# Mutating a nanobody against a Geomonas sulfurtransferase

Target, a sulfurtransferase from Geomonas: MEPKELLERMKRNKGPVIVDVRTGLEFRRGHICGAHHAPTWKIFLGLAKLPADRGTELVVTCEHGPRAQITQKILHSRGYHNVTLLSGHMAGWRRSGMPVVK

Starting nanobody, numbered sequentially along its chain: EVQLLESGGGLVQAGDSLRLSCAASGRTSNIPPMGWFRQAPGKEREFVAAISWDDGDTYYADSVKGRFTISRDNAKNTVYLQMNSLKPEDTAIYYCAAFREYLDRRTNTLRPTLYWGQGTQVTVSS

Predicted structure:
Amino acid sequence: MEPKELLERMKRNKGPVIVDVRTGLEFRRGHICGAHHAPTWKIFLGLAKLPADRGTELVVTCEHGPRAQITQKILHSRGYHNVTLLSGHMAGWRRSGMPVVK
Amino acid sequence: EVQLLESGGGLVQAGDSLRLSCAASGRTSNIPPMGWFRQAPGKEREFVAAISWDDGDTYYADSVKGRFTISRDNAKNTVYLQMNSLKPEDTAIYYCAAFREYLDRRTNTLRPTLYWGQGTQVTVSS
């Protein structure tokens, strides 16, 4: 999902659930408004709080891509079939001048 | 690459306290999240508690919440599990674990891995 598309959908209150799989420190230094923090170690261990409806649209982001890619695979294996990645992740989001909150 | 050295197990009475230690060593400046799992006789290994090294975020299994506390000592690269109000049901081999992500540069993919210690026996008698 492209950053502009995500931002426009969020503004219309029709955005996906945004899953940020970065560390706690990365998340607190700046994240997408409304993003759900679920670091990769919680995802792997099944400890992350995710929507009970496995059809929920999820957009997964990390800093550069690899953590989000493995998260998508793990979530798919657990029945989450509507999972996409944020193109460019948080590095791309900031590079595009998109808004962050702390 | 991360080596885990556990200590502190033993035989105690119900209601007693015990503190487990797990020292992490290795050639990394990026210490991974660490935690504790346990395995009772005839049961599968289960999650007990974990702590993120970078921000100190913690998580507990419901069965130990309020009784067990995970903490860290950055100077010693050591994670502790303080176990209070112990019950016979807490009897198990307790394993220290570290969560590690390995980047496979050929495919540019991450591979999550758990590293395990040898385990330390905790026995709680009635």
């Amino acid at each position: 999902m492209e950053p502009k598309e995500l931002l426009e959908r969020m503004k219309r209150n029709k955005g996906p659930v945004i899953v940020d799989v970065r560390t706690g420190l990365e998340f607190r230094r700046g994240h997408i408004c409304g993003a759900h923090h679920a670091p990769t170690w919680k995802i792997f261990l099944g400890l992350a709080k995710l929507p009970a409806d496995r059809g929920t649209e999820l957009v997964v982001t990390c800093e550069h891509g690899p953590r989000a890619q493995i998260t998508q695979k793990i979530l798919h294996s657990r029945g989450y079939h509507n999972v996409t990645l944020l193109s460019g992740h948080m590095a791309g989001w900031r590079r595009s001048g998109m808004p962050v909150v702390k | 690459e991360v080596q885990l050295l556990e200590s502190g197990g033993g035989l105690v009475q119900a209601g007693d306290s015990l503190r487990l230690s797990c020292a992490a060593s290795g050639r990394t400046s990026n210490i991974p999240p660490m935690g504790w799992f346990r395995q009772a006789p005839g049961k599968e290994r289960e999650f007990v508690a974990a702590i993120s090294w970078d921000d100190g975020d913690t998580y507990y299994a419901d069965s130990v919440k309020g009784r067990f506390t995970i903490s860290r000592d950055n100077a010693k690269n050591t994670v502790y599990l303080q176990m209070n109000s112990l019950k016979p049901e807490d009897t198990a081999i307790y394993y220290c674990a570290a969560f590690r992500e390995y980047l496979d540069r050929r495919t540019n993919t991450l591979r999550p891995t758990l590293y395990w210690g040898q385990g330390t026996q905790v026995t709680v008698s009635s």

All structures and outcomes here were computed, not measured, and real binding may differ.

## 1. Position 55

Bearing D55→W, the binder was predicted to bind less strongly than the starting design, which remained the reference. In CDR2, D55 had rested against the target's R28 and formed a salt bridge with it. The variant could not be placed reliably on the target. Tryptophan is bulky and uncharged, so it was probably a poor substitute for a carboxylate facing an arginine.

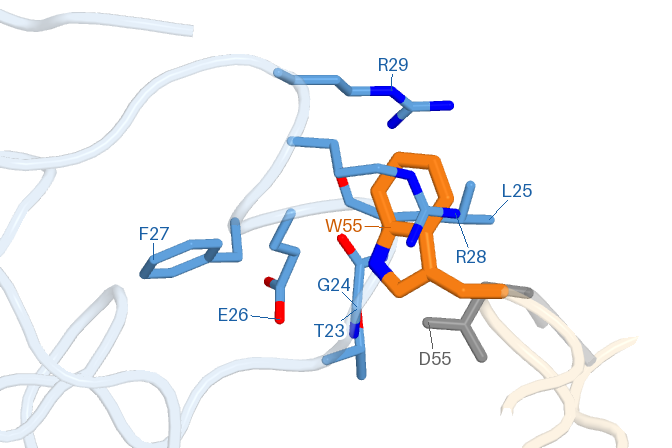
D55→W overlaid on the reference pose near target L25 and R28, with the old side chain gray, the new one orange and target residues blue. These views use one predicted model apiece and draw its polar contacts as dashes; the description keeps to bonds found in a majority of the models.

## 2. Positions 54, 55, 103 and 108

The computed verdict on D54→V + D55→H + L103→F + N108→G was a large loss in affinity. In the reference, D54 touched the target's L25 and D55 paired with R28, while L103 and N108 in CDR3 had no consistent partners. No dependable pose emerged. Removing neighboring negative charges from CDR2 was a plausible cause, though no single mutation could be blamed.

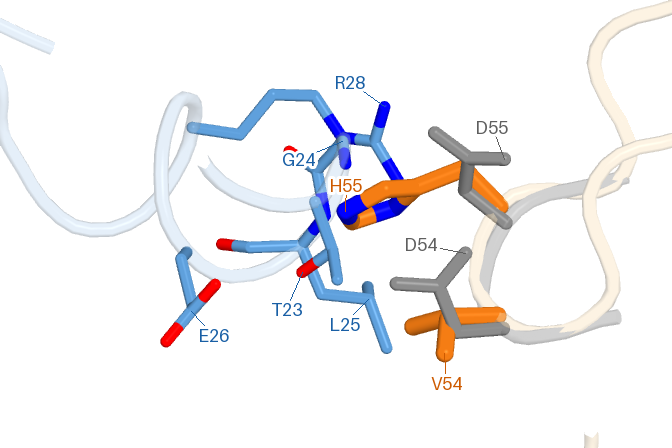
D54→V and D55→H overlaid on the reference pose near target G24, L25 and R28.

## 3. Position 99

With F99→Y, affinity was expected to rise, and this variant became the reference. F99 in CDR3 had lain against the target's helical residues T40, W41 and F44. Tyrosine kept a ring against W41 and F44 and added a hydrogen bond to T40. The likely benefit was a new polar contact that preserved the aromatic packing.

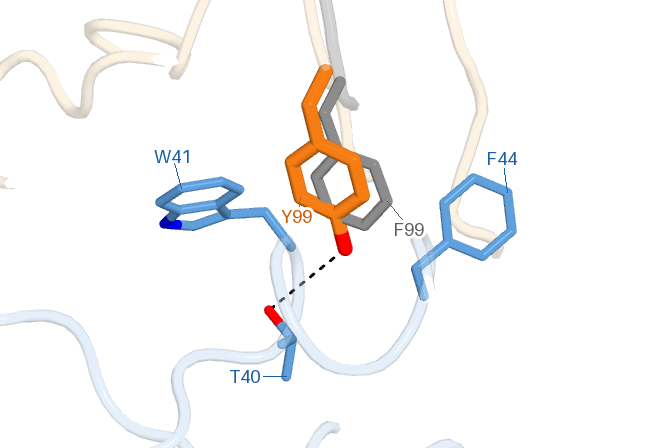
F99→Y beside target T40, W41 and F44.

## 4. Position 114

For L114→F, the predicted effect on binding was unfavorable. In CDR3, L114 had touched the target's L45, and phenylalanine reached F44 as well. CDR2 also changed: A50 left the target's W41 and D57 lost its salt bridge to K42, while Y59 gained contacts with those same residues, including a hydrogen bond to K42. The larger ring may have disturbed the fit elsewhere, but the contacts gave no clear explanation.

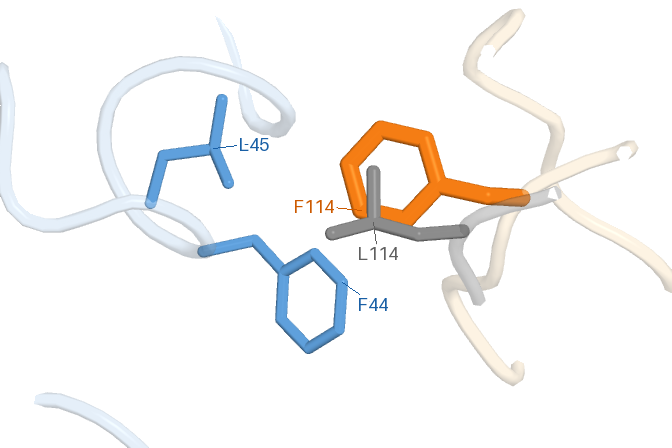
L114→F beside target F44 and L45.

## 5. Position 114

Modelled binding after L114→V remained comparable, so the reference kept leucine. Valine touched the target's F44 in place of L45. In CDR2, D57 switched its salt bridge from the target's K42 to R28, and D55 took over from D54 in hydrogen bonding to the backbone of L25. Position 114 seemed to accept a smaller aliphatic side chain more readily than an aromatic one.

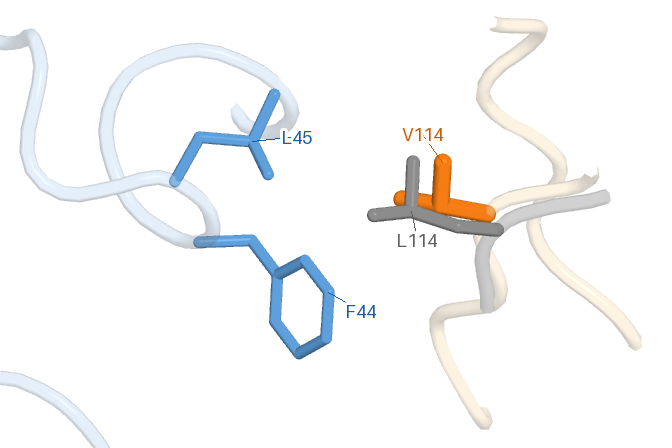
L114→V beside target F44 and L45.

## 6. Positions 57, 99, 101 and 112

Introducing D57→S + Y99→F + E101→Q + P112→I lowered the predicted affinity. In CDR2, S57 gave up the salt bridge to the target's K42 and only grazed R28. In CDR3, F99 lost the hydrogen bond to T40, Q101 retained the one glutamate had made there, and I112 touched F44 and I70 as proline had. The missing polar contacts may have mattered, but their effects could not be separated.

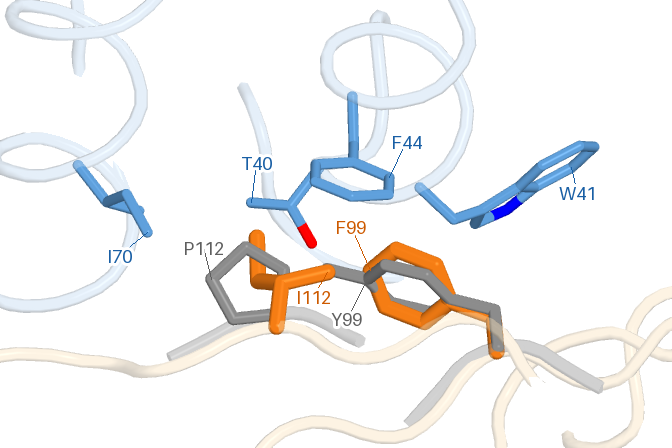
Y99→F and P112→I among target T40, W41, F44 and I70.

## 7. Positions 57, 59, 101 and 111

Carrying D57→I + Y59→L + E101→Q + R111→V, the binder was predicted to bind far less strongly. In the reference, D57 paired with the target's K42, Y59 leaned on the loop residue L47, E101 hydrogen bonded to T40, and R111 had no regular partner. The variant gave no trustworthy pose. Leaving only hydrocarbon side chains at 57 and 59, near a lysine, may have contributed.

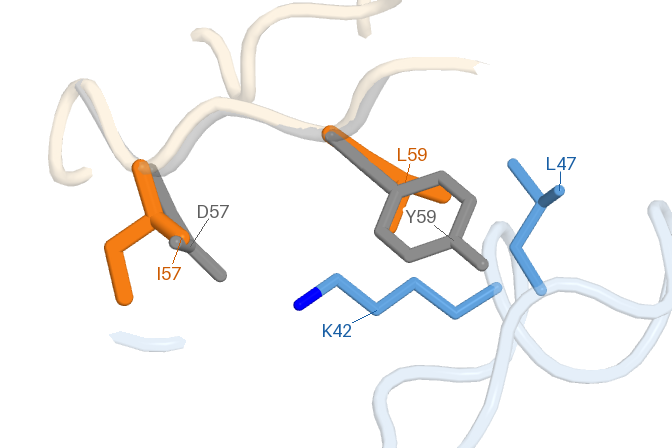
Y59→L and D57→I overlaid on the reference pose near target K42 and L47.

## 8. Position 110

For L110→V, the model suggested no real difference in affinity, and leucine stayed. This CDR3 residue had lain against P66 and R67 on a target helix. Valine kept P66 and exchanged R67 for I70, suggesting that this patch could accommodate more than one side-chain shape.

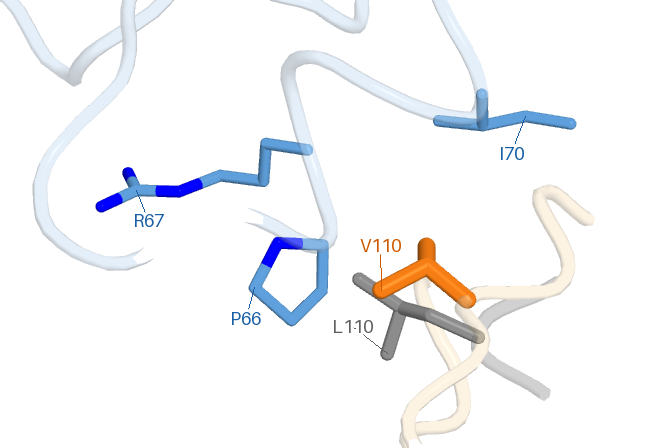
L110→V beside target P66, R67 and I70.

## 9. Position 113

With T113→A, affinity was expected to hold steady, and the reference was unchanged. Both side chains merely brushed the target's F44, consistent with a peripheral role in CDR3. Elsewhere, Y99 and E101 lost their hydrogen bonds to the target's T40, while E101 reached I70 and D54 bonded to T23. The bonds to T40 were apparently dispensable when other contacts formed.

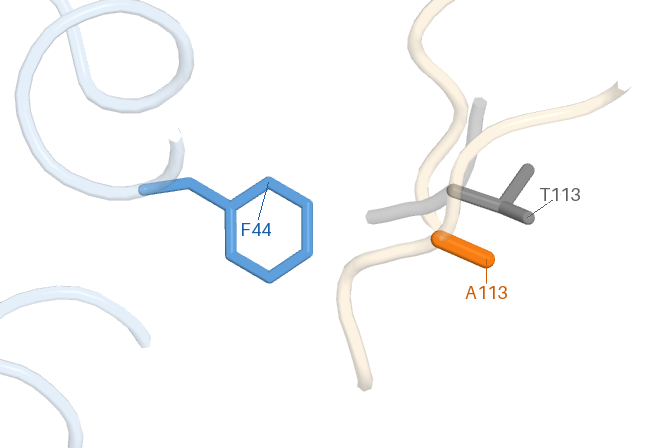
T113→A beside target F44.

## 10. Position 99

Y99→N had a strongly unfavorable predicted effect on binding. Tyrosine had hydrogen bonded to the target's T40 and pressed against W41 and F44, whereas the asparagine variant had no reliable pose. Asparagine can form hydrogen bonds but lacks the reach and broad face of a ring. Aromatic packing therefore looked like this position's main job.

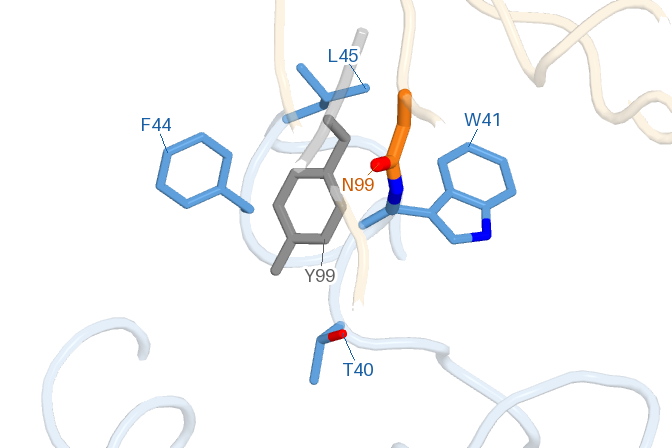
Y99→N near target T40, W41, F44 and L45.

## 11. Position 55

Modelled binding after D55→S deteriorated sharply. The mutation removed the charge that had paired with the target's R28, and the complex could not be modelled with confidence. Since small, polar serine and bulky tryptophan both fared poorly, the missing negative charge was a better explanation than size.

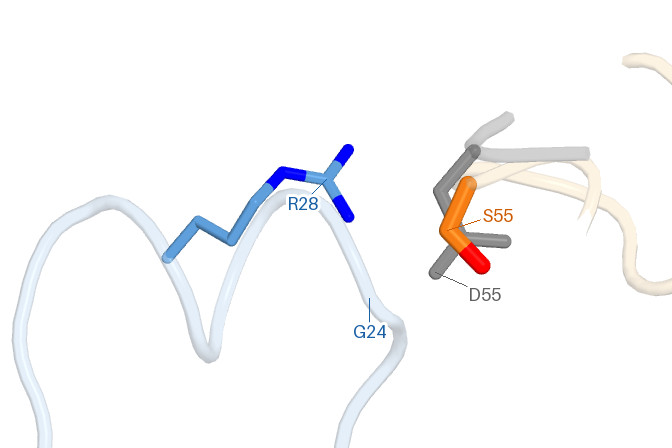
D55→S overlaid on the reference pose near target G24 and R28.

## 12. Position 54

Introducing D54→E left the predicted affinity about the same, so aspartate was retained. D54 had hydrogen bonded to the target's backbone at G24 and L25. The longer glutamate kept those bonds, nestled against T23, G24 and L25, and formed a salt bridge with R28. Meanwhile, Y59 gained contacts with the target's W41 and K42, but D57 lost its salt bridge to K42 and Y99 its bond to T40. Gains and losses may have cancelled.

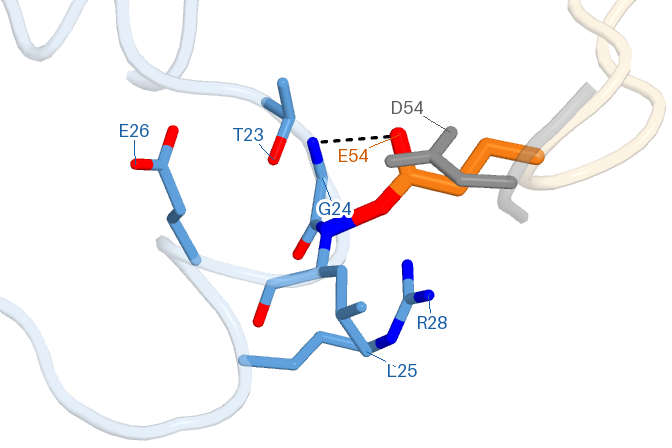
D54→E beside target T23, G24, L25 and R28.

## 13. Position 112

Bearing P112→Y, the binder was predicted to bind less strongly. In CDR3, proline had sat against the target's F44 and I70, and tyrosine touched these as well as T40. D54 gained a hydrogen bond to the target's T23, but P33 in CDR1 lost contact with W41. The large ring may have nudged the binder out of its best fit.

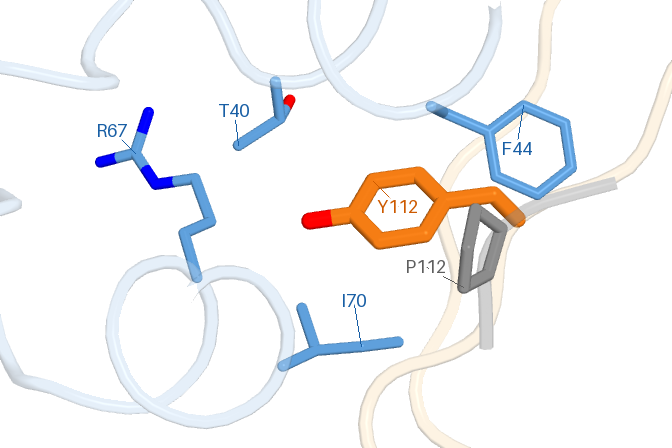
P112→Y among target T40, F44, R67 and I70.

## 14. Position 59

The computed verdict on Y59→E was a large gain in affinity, making this variant the reference. In CDR2, tyrosine had rested on the target's L47. Glutamate kept that contact, also lay against W41 and K42, and formed a salt bridge with K42, while D54 gained a hydrogen bond to T23. Glutamate probably suited this spot because its methylene groups could meet nonpolar surface while its carboxylate paired with the lysine.

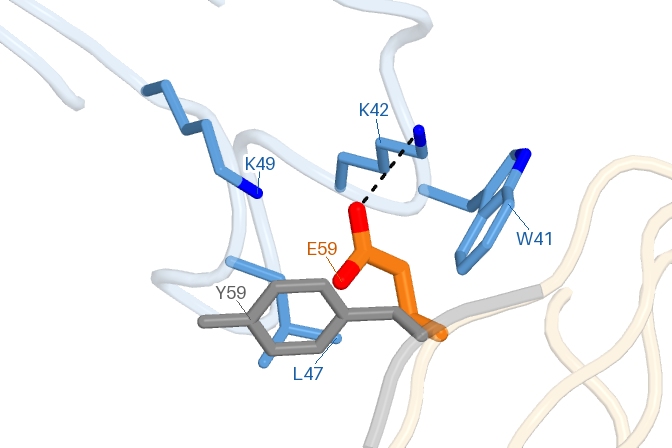
Y59→E among target W41, K42, L47 and K49.

## 15. Positions 52, 54, 59 and 109

With S52→N + D54→L + E59→Q + T109→L, affinity was expected to fall steeply. The binder shifted on the target. S52 in CDR2 had sat against the target's W41, but asparagine only skimmed W41 and L47. L54 lost the hydrogen bonds to T23, G24 and L25, while Q59 left W41, K42 and L47 for G46. In CDR3, position 109 went from grazing K73 to touching H64.

Even the unmutated D55 lost its salt bridge to the target's R28. Removing acidic anchors from CDR2 was again a plausible cause, though none was tested alone here.

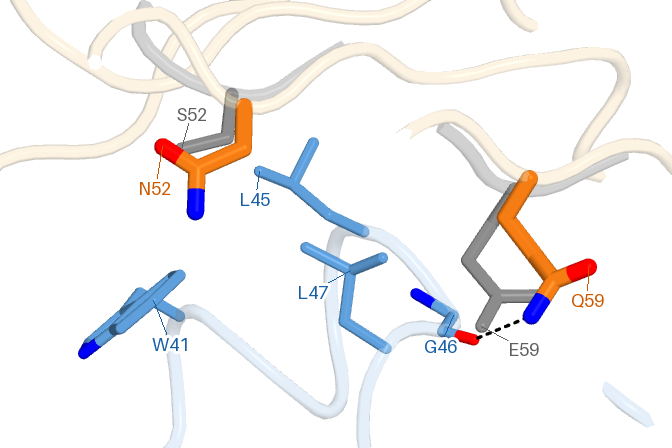
E59→Q and S52→N near target W41, L45, G46 and L47, with the old binder overlaid on the new pose.

## 16. Position 99

On its own, Y99→F had an unfavorable predicted effect on binding. Phenylalanine still lay against the target's T40, W41 and F44, but had no hydroxyl to bond with T40. This mirrored variant 3 and suggested that the hydroxyl helped in this setting, although the ring mattered more.

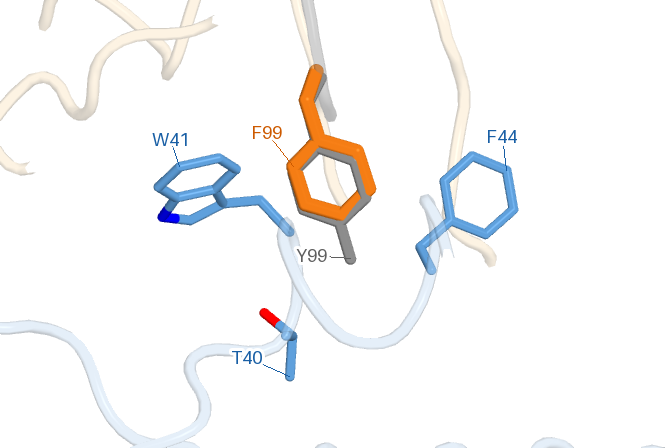
Y99→F beside target T40, W41 and F44.

## 17. Positions 33, 99, 110 and 112

Modelled binding after P33→A + Y99→F + L110→N + P112→Q improved, and the variant became the reference. A33 in CDR1 kept proline's contact with the target's W41. In CDR3, F99 retained its packing but lost the bond to T40, N110 added I70 to leucine's contacts with P66 and R67, and Q112 stayed against F44 and I70. The unmutated E101 also settled against T40 and R67.

Because Y99→F alone had been unfavorable, the other mutations apparently more than compensated. Replacing prolines may have let the loops adjust, but no variant isolated the cause.

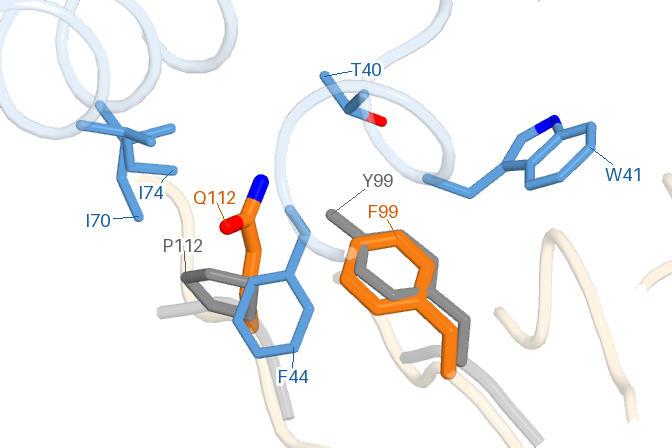
Y99→F and P112→Q among target T40, W41, F44, I70 and I74.

## What the predictions favor against this target

Variant 17 was the best design overall, with a confidently modelled interface and far better predicted binding than the start. It carried P33→A + Y59→E + L110→N + P112→Q, with position 99 back at its original phenylalanine.

Final sequence: EVQLLESGGGLVQAGDSLRLSCAASGRTSNIPAMGWFRQAPGKEREFVAAISWDDGDTEYADSVKGRFTISRDNAKNTVYLQMNSLKPEDTAIYYCAAFREYLDRRTNTNRQTLYWGQGTQVTVSS

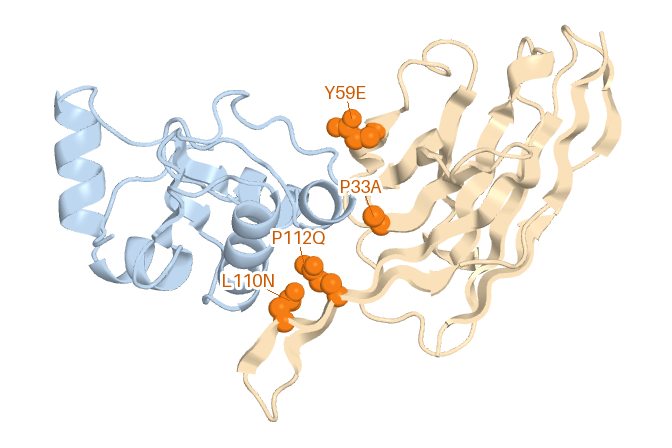
The final complex, with the target pale blue, the binder pale orange and side chains that differ from the start shown as orange spheres.

The predictions favored an acidic CDR2. The binder's D55 paired with the target's R28, and D57 and E59 with K42, with glutamate at 59 giving the largest gain from a single mutation. At 54, either aspartate or glutamate could hydrogen bond to the backbone of the target's G24 and L25.

They also favored covering the target's hydrophobic surface. Binder position 99 called for an aromatic ring against W41 and F44. Tyrosine was preferred in direct comparisons, although phenylalanine served in the best combination. Small binder residues at 33, 50 and 52 bordered the target's W41, and the framework residue F47 met L47. Leucine or valine suited binder position 114, near the target's F44 and L45. The binder's E101 hydrogen bonded to T40, while positions 110 and 112 accepted asparagine and glutamine near I70, at least in the final combination.

The changes to avoid, on these predictions, were removing the charge at 55, stripping several acidic residues from CDR2, giving up the ring at 99, and placing aromatic bulk at 112 or 114, where touching more of the target did not improve modelled binding.